Designing a minibinder against a flavodoxin-like domain

A phenylalanine on a surface loop marks this site on a flavodoxin-like domain-containing protein from Eubacteriales. Around it lie loop glycines and helices bearing both nonpolar and charged side chains.

Target sequence: MKIAILYDSATGNTAYLAEALHKTYPDAALCTPDTCSVTDADCVLLGFWTDKGTCSDKLKAVLPELSRKKVFLFGTAGFGASDSYFSQLIDRVKAELPADCQVMGWYMCAGRMDEGVRRRYEQMCENPETREKGEMLLRNFEAAAAHPNADDATALVERCRAALG

Starting binder, 86 residues: NSSSSSSSSDRAFYRRVAGLIRIFYREGDGAFAAAAREIISEEDFDRIMDKLENNPDSLTEEEQKKLDRVLFLIDLAVQELIEELD

Computed backbone of the complex, before any changes:
Amino acid sequence: MKIAILYDSATGNTAYLAEALHKTYPDAALCTPDTCSVTDADCVLLGFWTDKGTCSDKLKAVLPELSRKKVFLFGTAGFGASDSYFSQLIDRVKAELPADCQVMGWYMCAGRMDEGVRRRYEQMCENPETREKGEMLLRNFEAAAAHPNADDATALVERCRAALG
Amino acid sequence: NSSSSSSSSDRAFYRRVAGLIRIFYREGDGAFAAAAREIISEEDFDRIMDKLENNPDSLTEEEQKKLDRVLFLIDLAVQELIEELD
């Protein structure tokens, strides 16, 4: 079975996970939408970051190439920790795939946000009308800041191996 | 899939999520408030939030879907707030 890794990453979170998969499958092509095609692969390990509740437009543009392929999904989200919420995001990404894809499984974890986001939440904390929202959003920022990490990468690899056989 | 068993970090996550939902449900602008109340009525809100905070395993599949839809609206609203600051 010929495996390719195809991912898009805004801040490096998804790239970190893709690198862990590439260490596990060193013969796999490691691709972004801009760098190479996955047409020759039988199975695509598809990596996304959450952009407005689904995958990025850049990734969406190349998803038609996945027709008739096996797909394993992996991704990151800023509000992540529950399987229910992650499953909702996965369902939205699945809806972007060709209907004849075979989704083998998935893994998601939280992903750290950039310092620009922290600064915006801090500005909200300075305004009494938005202070409580800003404080709660900073707590989420801090909870997500530890991810992705080596435990996430290990869980991803274990989940992917189990799905692919 | 991560374990469904309760842990210290799982409880902290559920309480944080409930806190975010309560704040946005109370303080959301008119468009957000209308959409959120259409998903979770004011009548059901406190009951569903109590389950999320204290006994998330008791949430029905429909209640979980409603919570996920409201979280999705919050994620969109937060992205807009970040963009509006400049």
């Amino acid at each position: 079975m010929k495996i390719a890794i195809l991912y898009d990453s805004a801040t490096g979170n998804t790239a970190y996970l893709a690198e862990a998969l590439h260490k596990t499958y060193p013969d796999a092509a490691l691709c972004t939408p801009d760098t190479c095609s996955v047409t020759d692969a039988d199975c695509v390990l598809l990596g996304f970051w959450t952009d407005k509740g689904t995958c990025s437009d850049k990734l969406k543009a190349v998803l038609p190439e996945l027709s008739r392929k096996k797909v394993f999904l992996f991704g990151t989200a800023g509000f992540g920790a529950s399987d229910s919420y992650f499953s909702q995001l996965i369902d939205r990404v699945k809806a972007e795939l060709p209907a004849d894809c075979q989704v083998m499984g998935w893994y998601m974890c939280a992903g750290r946000m950039d310092e620009g986001v922290r600064r915006r939440y801090e500005q909200m904390c300075e305004n009494p009308e938005t202070r409580e929202k800003g404080e709660m959003l900073l707590r989420n920022f801090e909870a997500a800041a530890a991810h992705p990490n080596a435990d996430d990468a290990t869980a991803l690899v274990e989940r992917c191996r189990a799905a692919l056989g | 899939n991560s374990s469904s068993s309760s842990s210290s970090s799982d409880r902290a996550f559920y309480r944080r999520v409930a806190g975010l939902i309560r704040i946005f449900y109370r303080e959301g602008d008119g468009a957000f408030a209308a959409a959120a109340r259409e998903i979770i009525s004011e009548e059901d809100f406190d009951r569903i939030m109590d389950k999320l905070e204290n006994n998330p395993d008791s949430l029905t599949e429909e209640e979980q879907k409603k919570l996920d839809r409201v979280l999705f609206l919050i994620d969109l609203a937060v992205q807009e707030l970040i963009e509006e600051l400049d």

That phenylalanine is the target's F79, and the binder meets the site with helices 1 and 4. All structures and binding effects here come from computation, and none is an experimental finding. Each candidate makes substitutions in the baseline, the best binder so far, and is compared with it.

1. Is V78S likely to hurt the interaction with the target? Prediction: Yes, badly. The binder's V78, on helix 4, rests against target F79, Y121 and L137, and with serine there the complex cannot be modelled reliably. A small polar side chain is probably a poor match for these nonpolar surfaces. Valine stays.

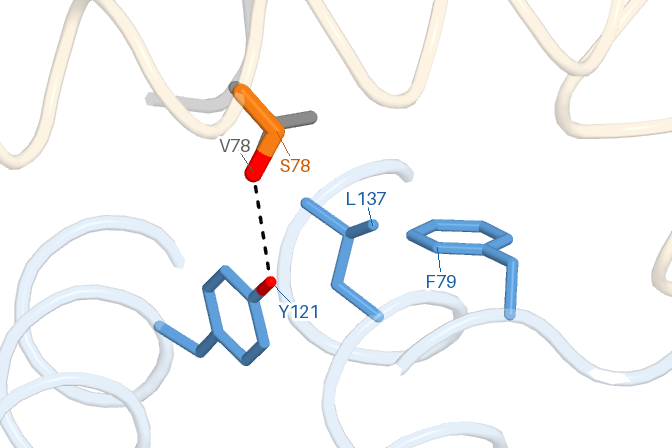
V78S beside target F79, Y121 and L137, with the old side chain in gray, the new one in orange and target residues in blue. Throughout, dashed lines are the polar contacts of just the one model drawn; the discussion ignores those that don't recur across predictions.

2. Is binding impaired by L20I/R69L/L71F? Prediction: Yes, severely. The binder's L20, on helix 1, lies against target F79, M136 and L137. On helix 4, L71 meets target Y85, and R69 only grazes target Q88. No dependable binding arrangement emerges. Reshaping the leucines may spoil their fit, but no single substitution can be blamed, and none is kept.

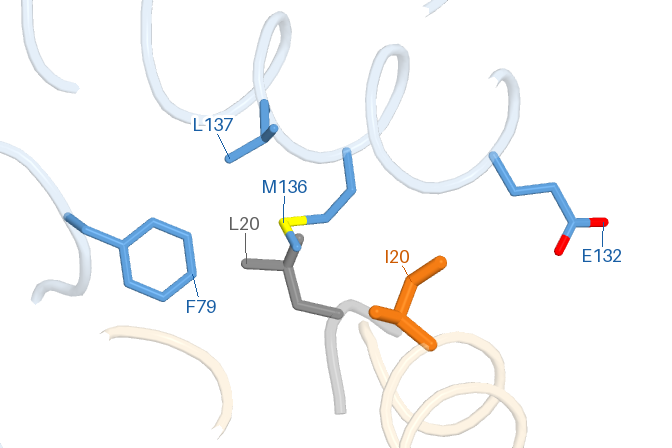
L20I with target F79, E132, M136 and L137.

3. How would D68A change the interaction? Prediction: It would weaken it greatly. The binder's D68, on helix 4, hydrogen-bonds to target S84, lies against Y85 and Q88, and has a backbone hydrogen bond with Q88. The alanine version finds no convincing placement, plausibly because a methyl group cannot replace the carboxylate as a hydrogen-bond acceptor. Aspartate stays.

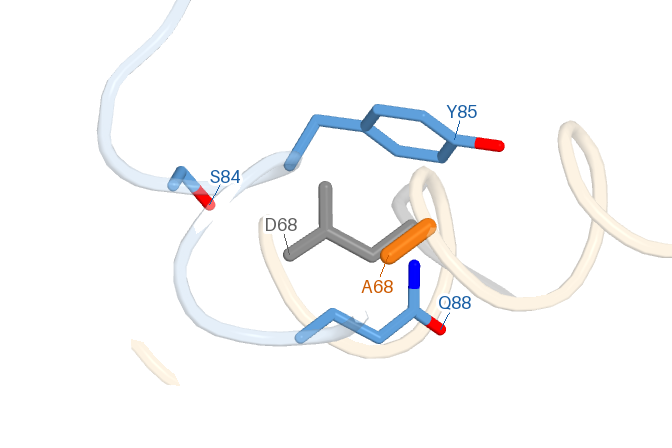
D68A, laid onto the baseline's pose, with target S84, Y85 and Q88.

4. Does F72K leave the binder better or worse off than the baseline? Prediction: Much worse. The F72 ring, on binder helix 4, sits against target G53 and R92, and with lysine the binder's position becomes uncertain. Lysine lacks the ring's flat face and would bring positive charge near an arginine, either of which could contribute. It is discarded.

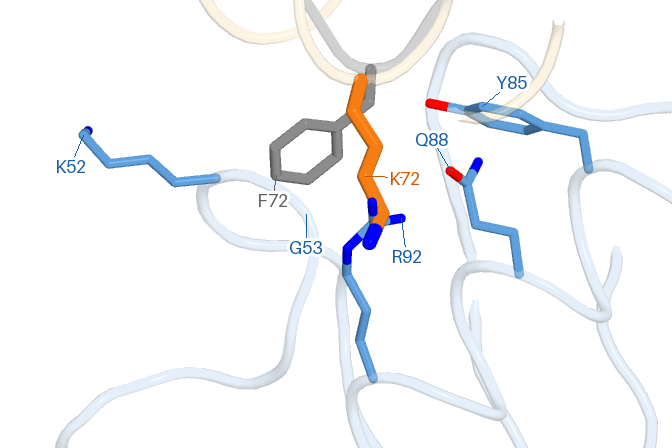
F72K, laid onto the baseline's pose, with target K52, G53, Y85, Q88 and R92.

5. Could L20A harm the interaction? Prediction: Yes, considerably. The complex loses any well-defined arrangement. Alanine is probably too short to fill the space the binder's leucine occupies against target F79, M136 and L137. Unlike candidate 2, this isolates position 20, and leucine remains.

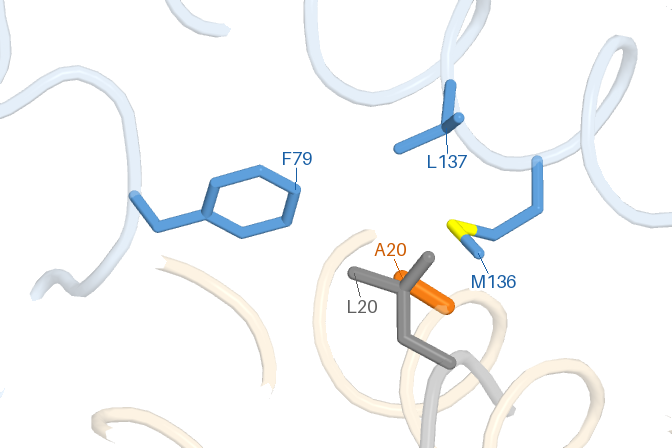
L20A with target F79, M136 and L137.

6. Does binding suffer with R26T/R69F/L71K? Prediction: Yes, heavily. The binder gives up R26, which forms a salt bridge from helix 1 to target E132, and the peripheral R69, while a charge replaces the leucine beside target Y85. No trustworthy complex results, and these effects cannot be separated. The baseline stands.

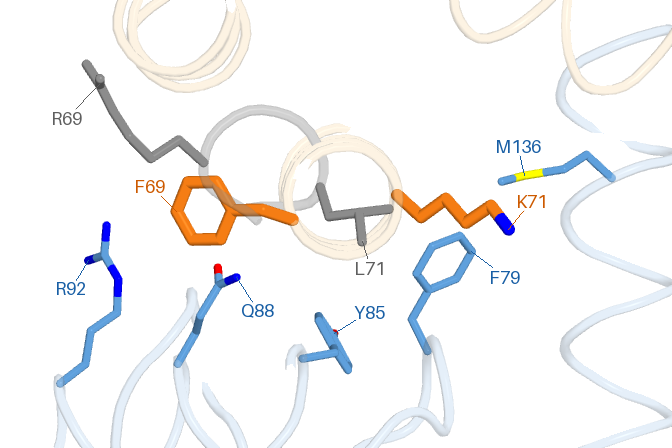
L71K and R69F with target F79, Y85, Q88, R92 and M136.

7. What would F13Y/F24Y/I74F do to the interaction? Prediction: It would weaken it sharply. On binder helix 1, F13 covers the target's G80, A81 and S82 loop, and F24 leans on target K133. On helix 4, I74 just brushes target F79. Every substitution adds bulk, so crowding is possible, but the candidate docks too uncertainly to tell. All are dropped.

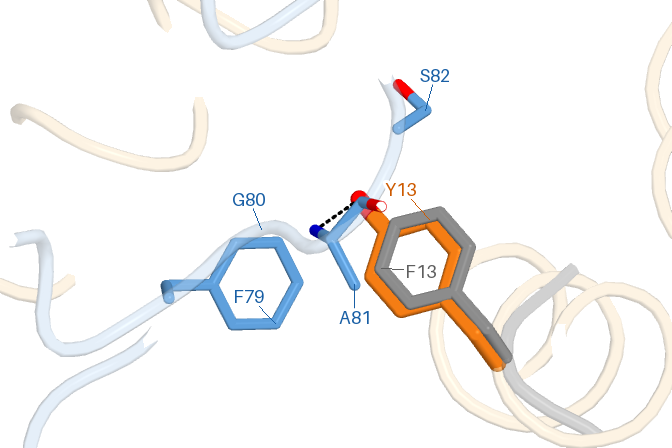
F13Y with target F79, G80, A81 and S82.

8. Is binding better or worse with D75W? Prediction: Worse. Tryptophan at this helix 4 position touches target F79, as aspartate does. The binder's D86 gains a salt bridge to target R120, but its R16, Q79 and I82 lose contact with target R139, K52 and V117, respectively. The large double ring may nudge the binder out of place. It is not adopted.

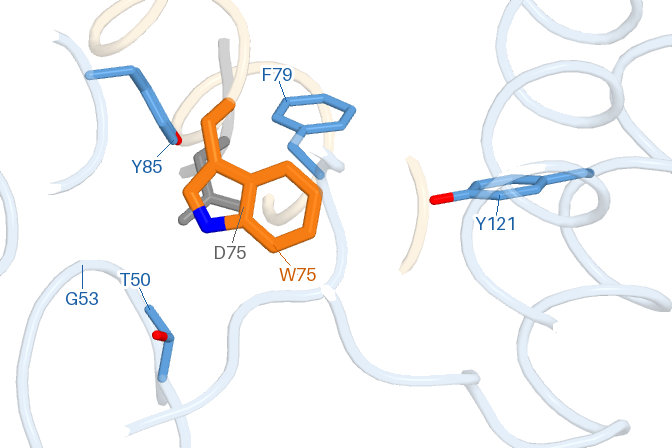
D75W with target T50, G53, F79, Y85 and Y121.

9. Is F24R likely to hurt the interaction? Prediction: Yes, a great deal. The binder's phenylalanine lies against target K133, and with arginine no reliable binding mode appears. Repulsion between positive charges is one possible cause, and loss of a ring that helps the binder's own packing is another. Phenylalanine stays.

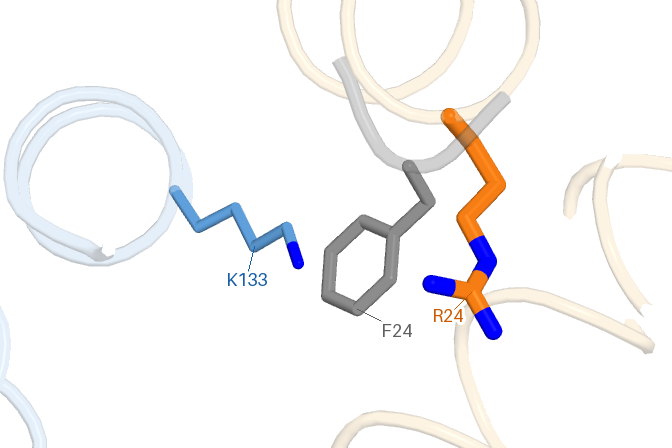
F24R beside target K133.

10. Is binding impaired by N1H/F13H/I23F? Prediction: No, it is roughly preserved. The binder's first residue loses its faint touch on target W106. H13 covers less of the target loop but touches A81 and hydrogen-bonds to its backbone. F23, on helix 1, meets target E132, K133 and M136, as isoleucine does. Binder L20, F24 and V78 lose contact with target L137, K133 and Y121, respectively. Gains and losses may cancel, and the baseline is retained.

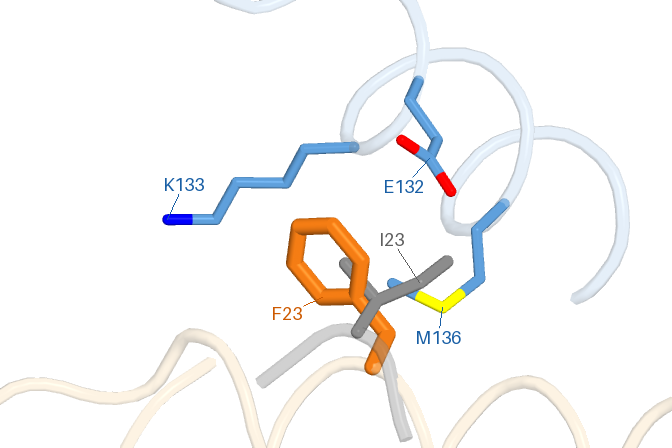
I23F with target E132, K133 and M136.

11. How would F72N affect the interaction? Prediction: It would weaken it substantially. With asparagine replacing the ring beside target G53 and R92, the binder has no clear resting place. Since a neutral side chain fares poorly here too, the missing ring explains candidates 4 and 11 more simply than charge does. F72 stays.

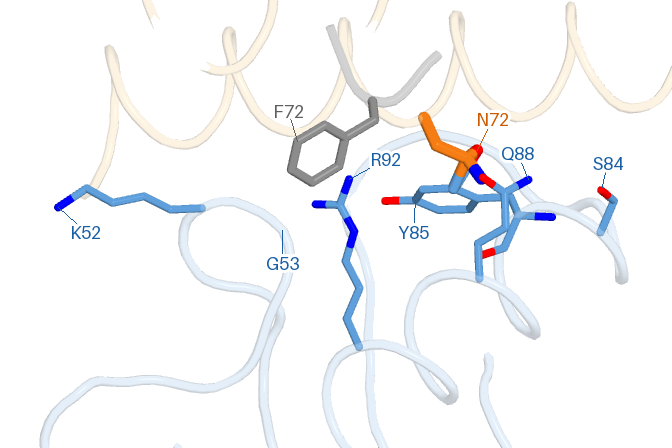
F72N with target K52, G53, S84, Y85, Q88 and R92.

12. Does D75Y leave binding better or worse than the baseline? Prediction: Much better. Tyrosine keeps the contact with target F79, reaches G53 and hydrogen-bonds to its backbone. Binder D68 adds a hydrogen bond to target S82, L71 reaches target F79, and F72 moves from target G53 to Y85. Binder F13 and L76 lose contact with target S82 and K52, respectively. Given tryptophan's result, the benefit seems to come from a single ring with a well-placed hydroxyl rather than from bulk alone. This becomes the baseline.

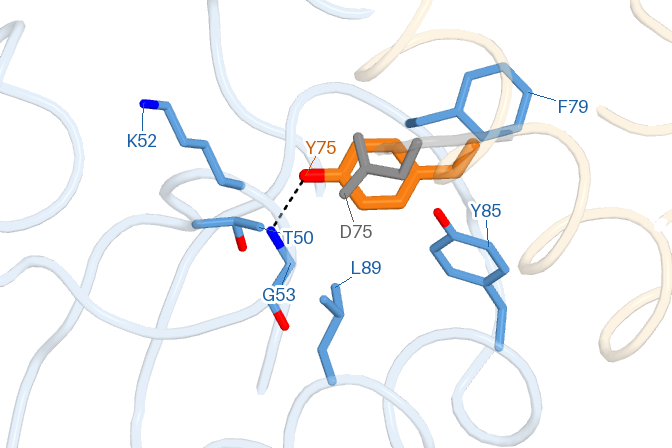
D75Y with target T50, K52, G53, F79, Y85 and L89.

13. Might R69K/L81E/L85M hurt the interaction? Prediction: No, it should help. All lie on binder helix 4. K69, like arginine, only skims target Q88. Where L81 hardly reaches target M124, E81 rests against it and forms a salt bridge with target K133. M85 keeps leucine's contacts with target R120 and Q123 and adds M124. Binder F13 and V17 now meet target F79, while I23 and F24 leave target K133. The charge pairing and methionine's reach are plausible contributors, though neither is isolated. All three join the baseline, alongside Y75.

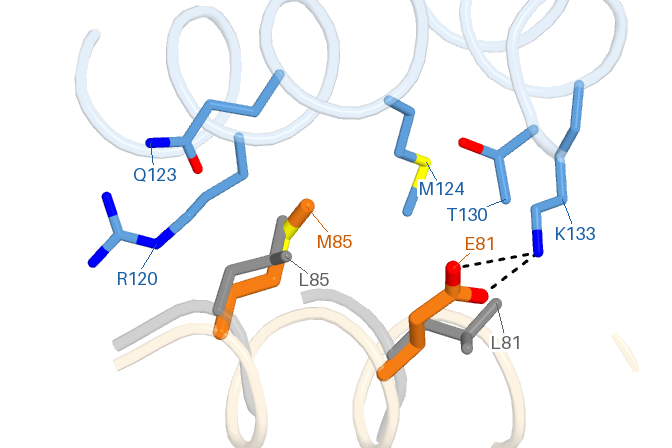
L85M and L81E with target R120, Q123, M124, T130 and K133.

14. Is binding impaired by I23E? Prediction: Yes, strongly. The binder's isoleucine lies against target E132 and M136, whereas glutamate makes no lasting contact and the binder shifts. Its F13 leaves target F79, G80 and A81 for R139, and new salt bridges from binder D10 to target R139 and binder R16 to target E135 do not compensate. With phenylalanine tolerated in candidate 10, this spot appears to suit nonpolar side chains, while an acid may be repelled by target E132. Isoleucine stays.

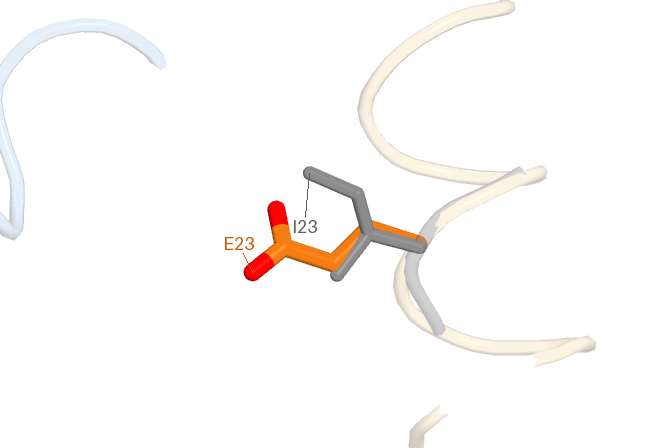
I23E, with the old binder laid onto the new pose and no target residue close enough to be drawn.

15. How would K69V change the interaction? Prediction: It would weaken it greatly. The binder's lysine scarcely meets target Q88, yet with valine no credible complex forms, so the contacts do not explain the result. Leucine and phenylalanine here also belong to poorly performing candidates, hinting that the position prefers a long, positively charged side chain. Lysine stays.

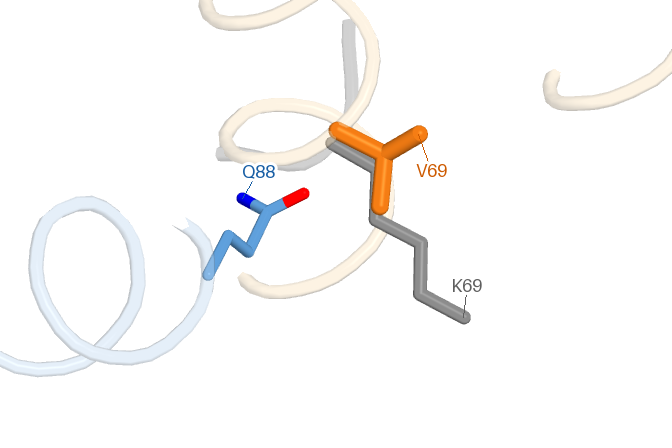
K69V beside target Q88.

16. Is the binder better or worse off with N1Q/D68G/Q79E? Prediction: Much worse. Binder position 1 has no stable target contact either way. G68 loses aspartate's hydrogen bonds and only grazes target Q88. The binder's Q79, marginally touching target K52, becomes an acid near target D51, where repulsion is likely. Among other shifts, binder Y75 loses its hydrogen bond to target G53. Blame cannot be assigned to one substitution, and none is kept.

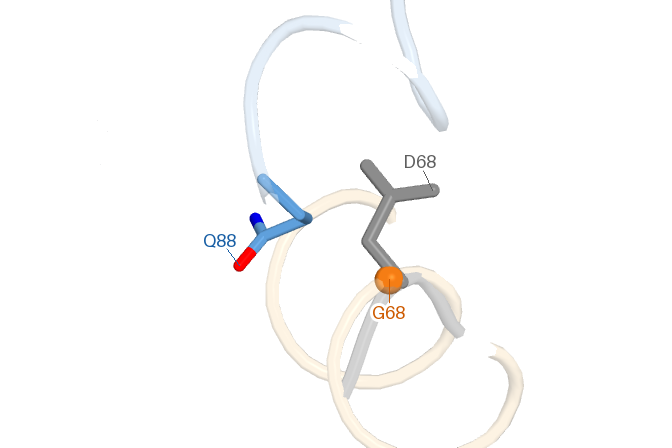
D68G near target Q88, with the old binder laid onto the new pose.

17. Is D10S/D68G/E81L likely to hurt the interaction? Prediction: Yes, severely. On binder helix 1, S10 loses aspartate's contact with target A81. G68 only brushes target S82, S84, Y85 and Q88, and L81 gives up the salt bridge to target K133. Binder F13 and Y14 also lose contacts with the target loop, and E27 approaches the like-charged target E132. The causes are entangled, although every replacement of D68 accompanies a large predicted loss. The baseline is unchanged.

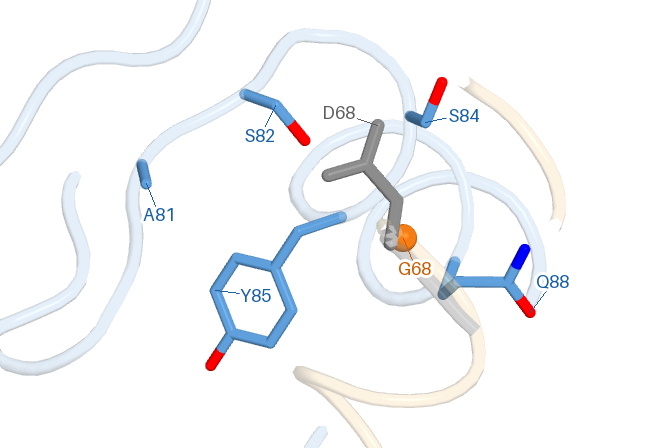
D68G with target A81, S82, S84, Y85 and Q88.

The best design overall is candidate 13, carrying R69K/D75Y/L81E/L85M. It is predicted to bind far better than the starting design, and its interface is modelled with confidence.

Final binder: NSSSSSSSSDRAFYRRVAGLIRIFYREGDGAFAAAAREIISEEDFDRIMDKLENNPDSLTEEEQKKLDKVLFLIYLAVQEEIEEMD

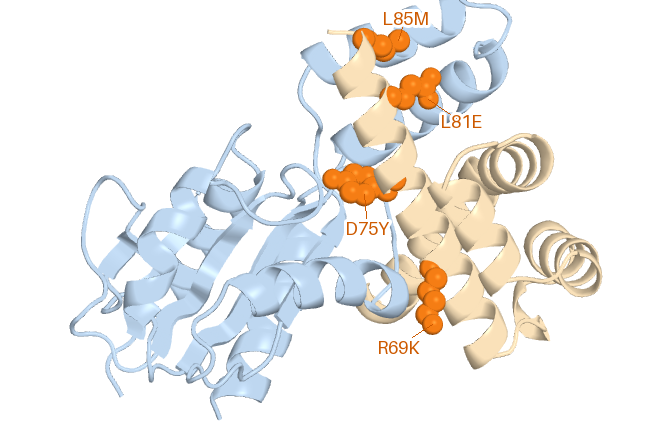
The whole final complex, with the target in pale blue, the binder in pale orange and side chains that differ from the start as orange spheres.

The predictions favor a binder that surrounds target F79 and nearby M136 and L137 with nonpolar side chains. Binder L20 and V78 have the clearest support, and F13, V17 and L71 complete that patch. Position 75 does best with tyrosine, which reaches the backbone of target G53. Position 72 favors an aromatic ring against target Y85, Q88, L89 and R92, and position 68 an aspartate hydrogen-bonding to target S82 and S84. Position 23 suits a nonpolar side chain beside target E132 and M136.

At the edge, the favored design pairs binder E81, E83 and D86 with target K133, K52 and R120, respectively, and lays M85 against target M124, though none of these is tested alone. The predictions argue against alanine at binder position 20, serine at 78, lysine or asparagine at 72, tryptophan at 75, an acid at 23 and any removal of the carboxylate at 68. They also favor keeping F24 and a basic residue at 69, even though these make little direct contact with the target in the final design.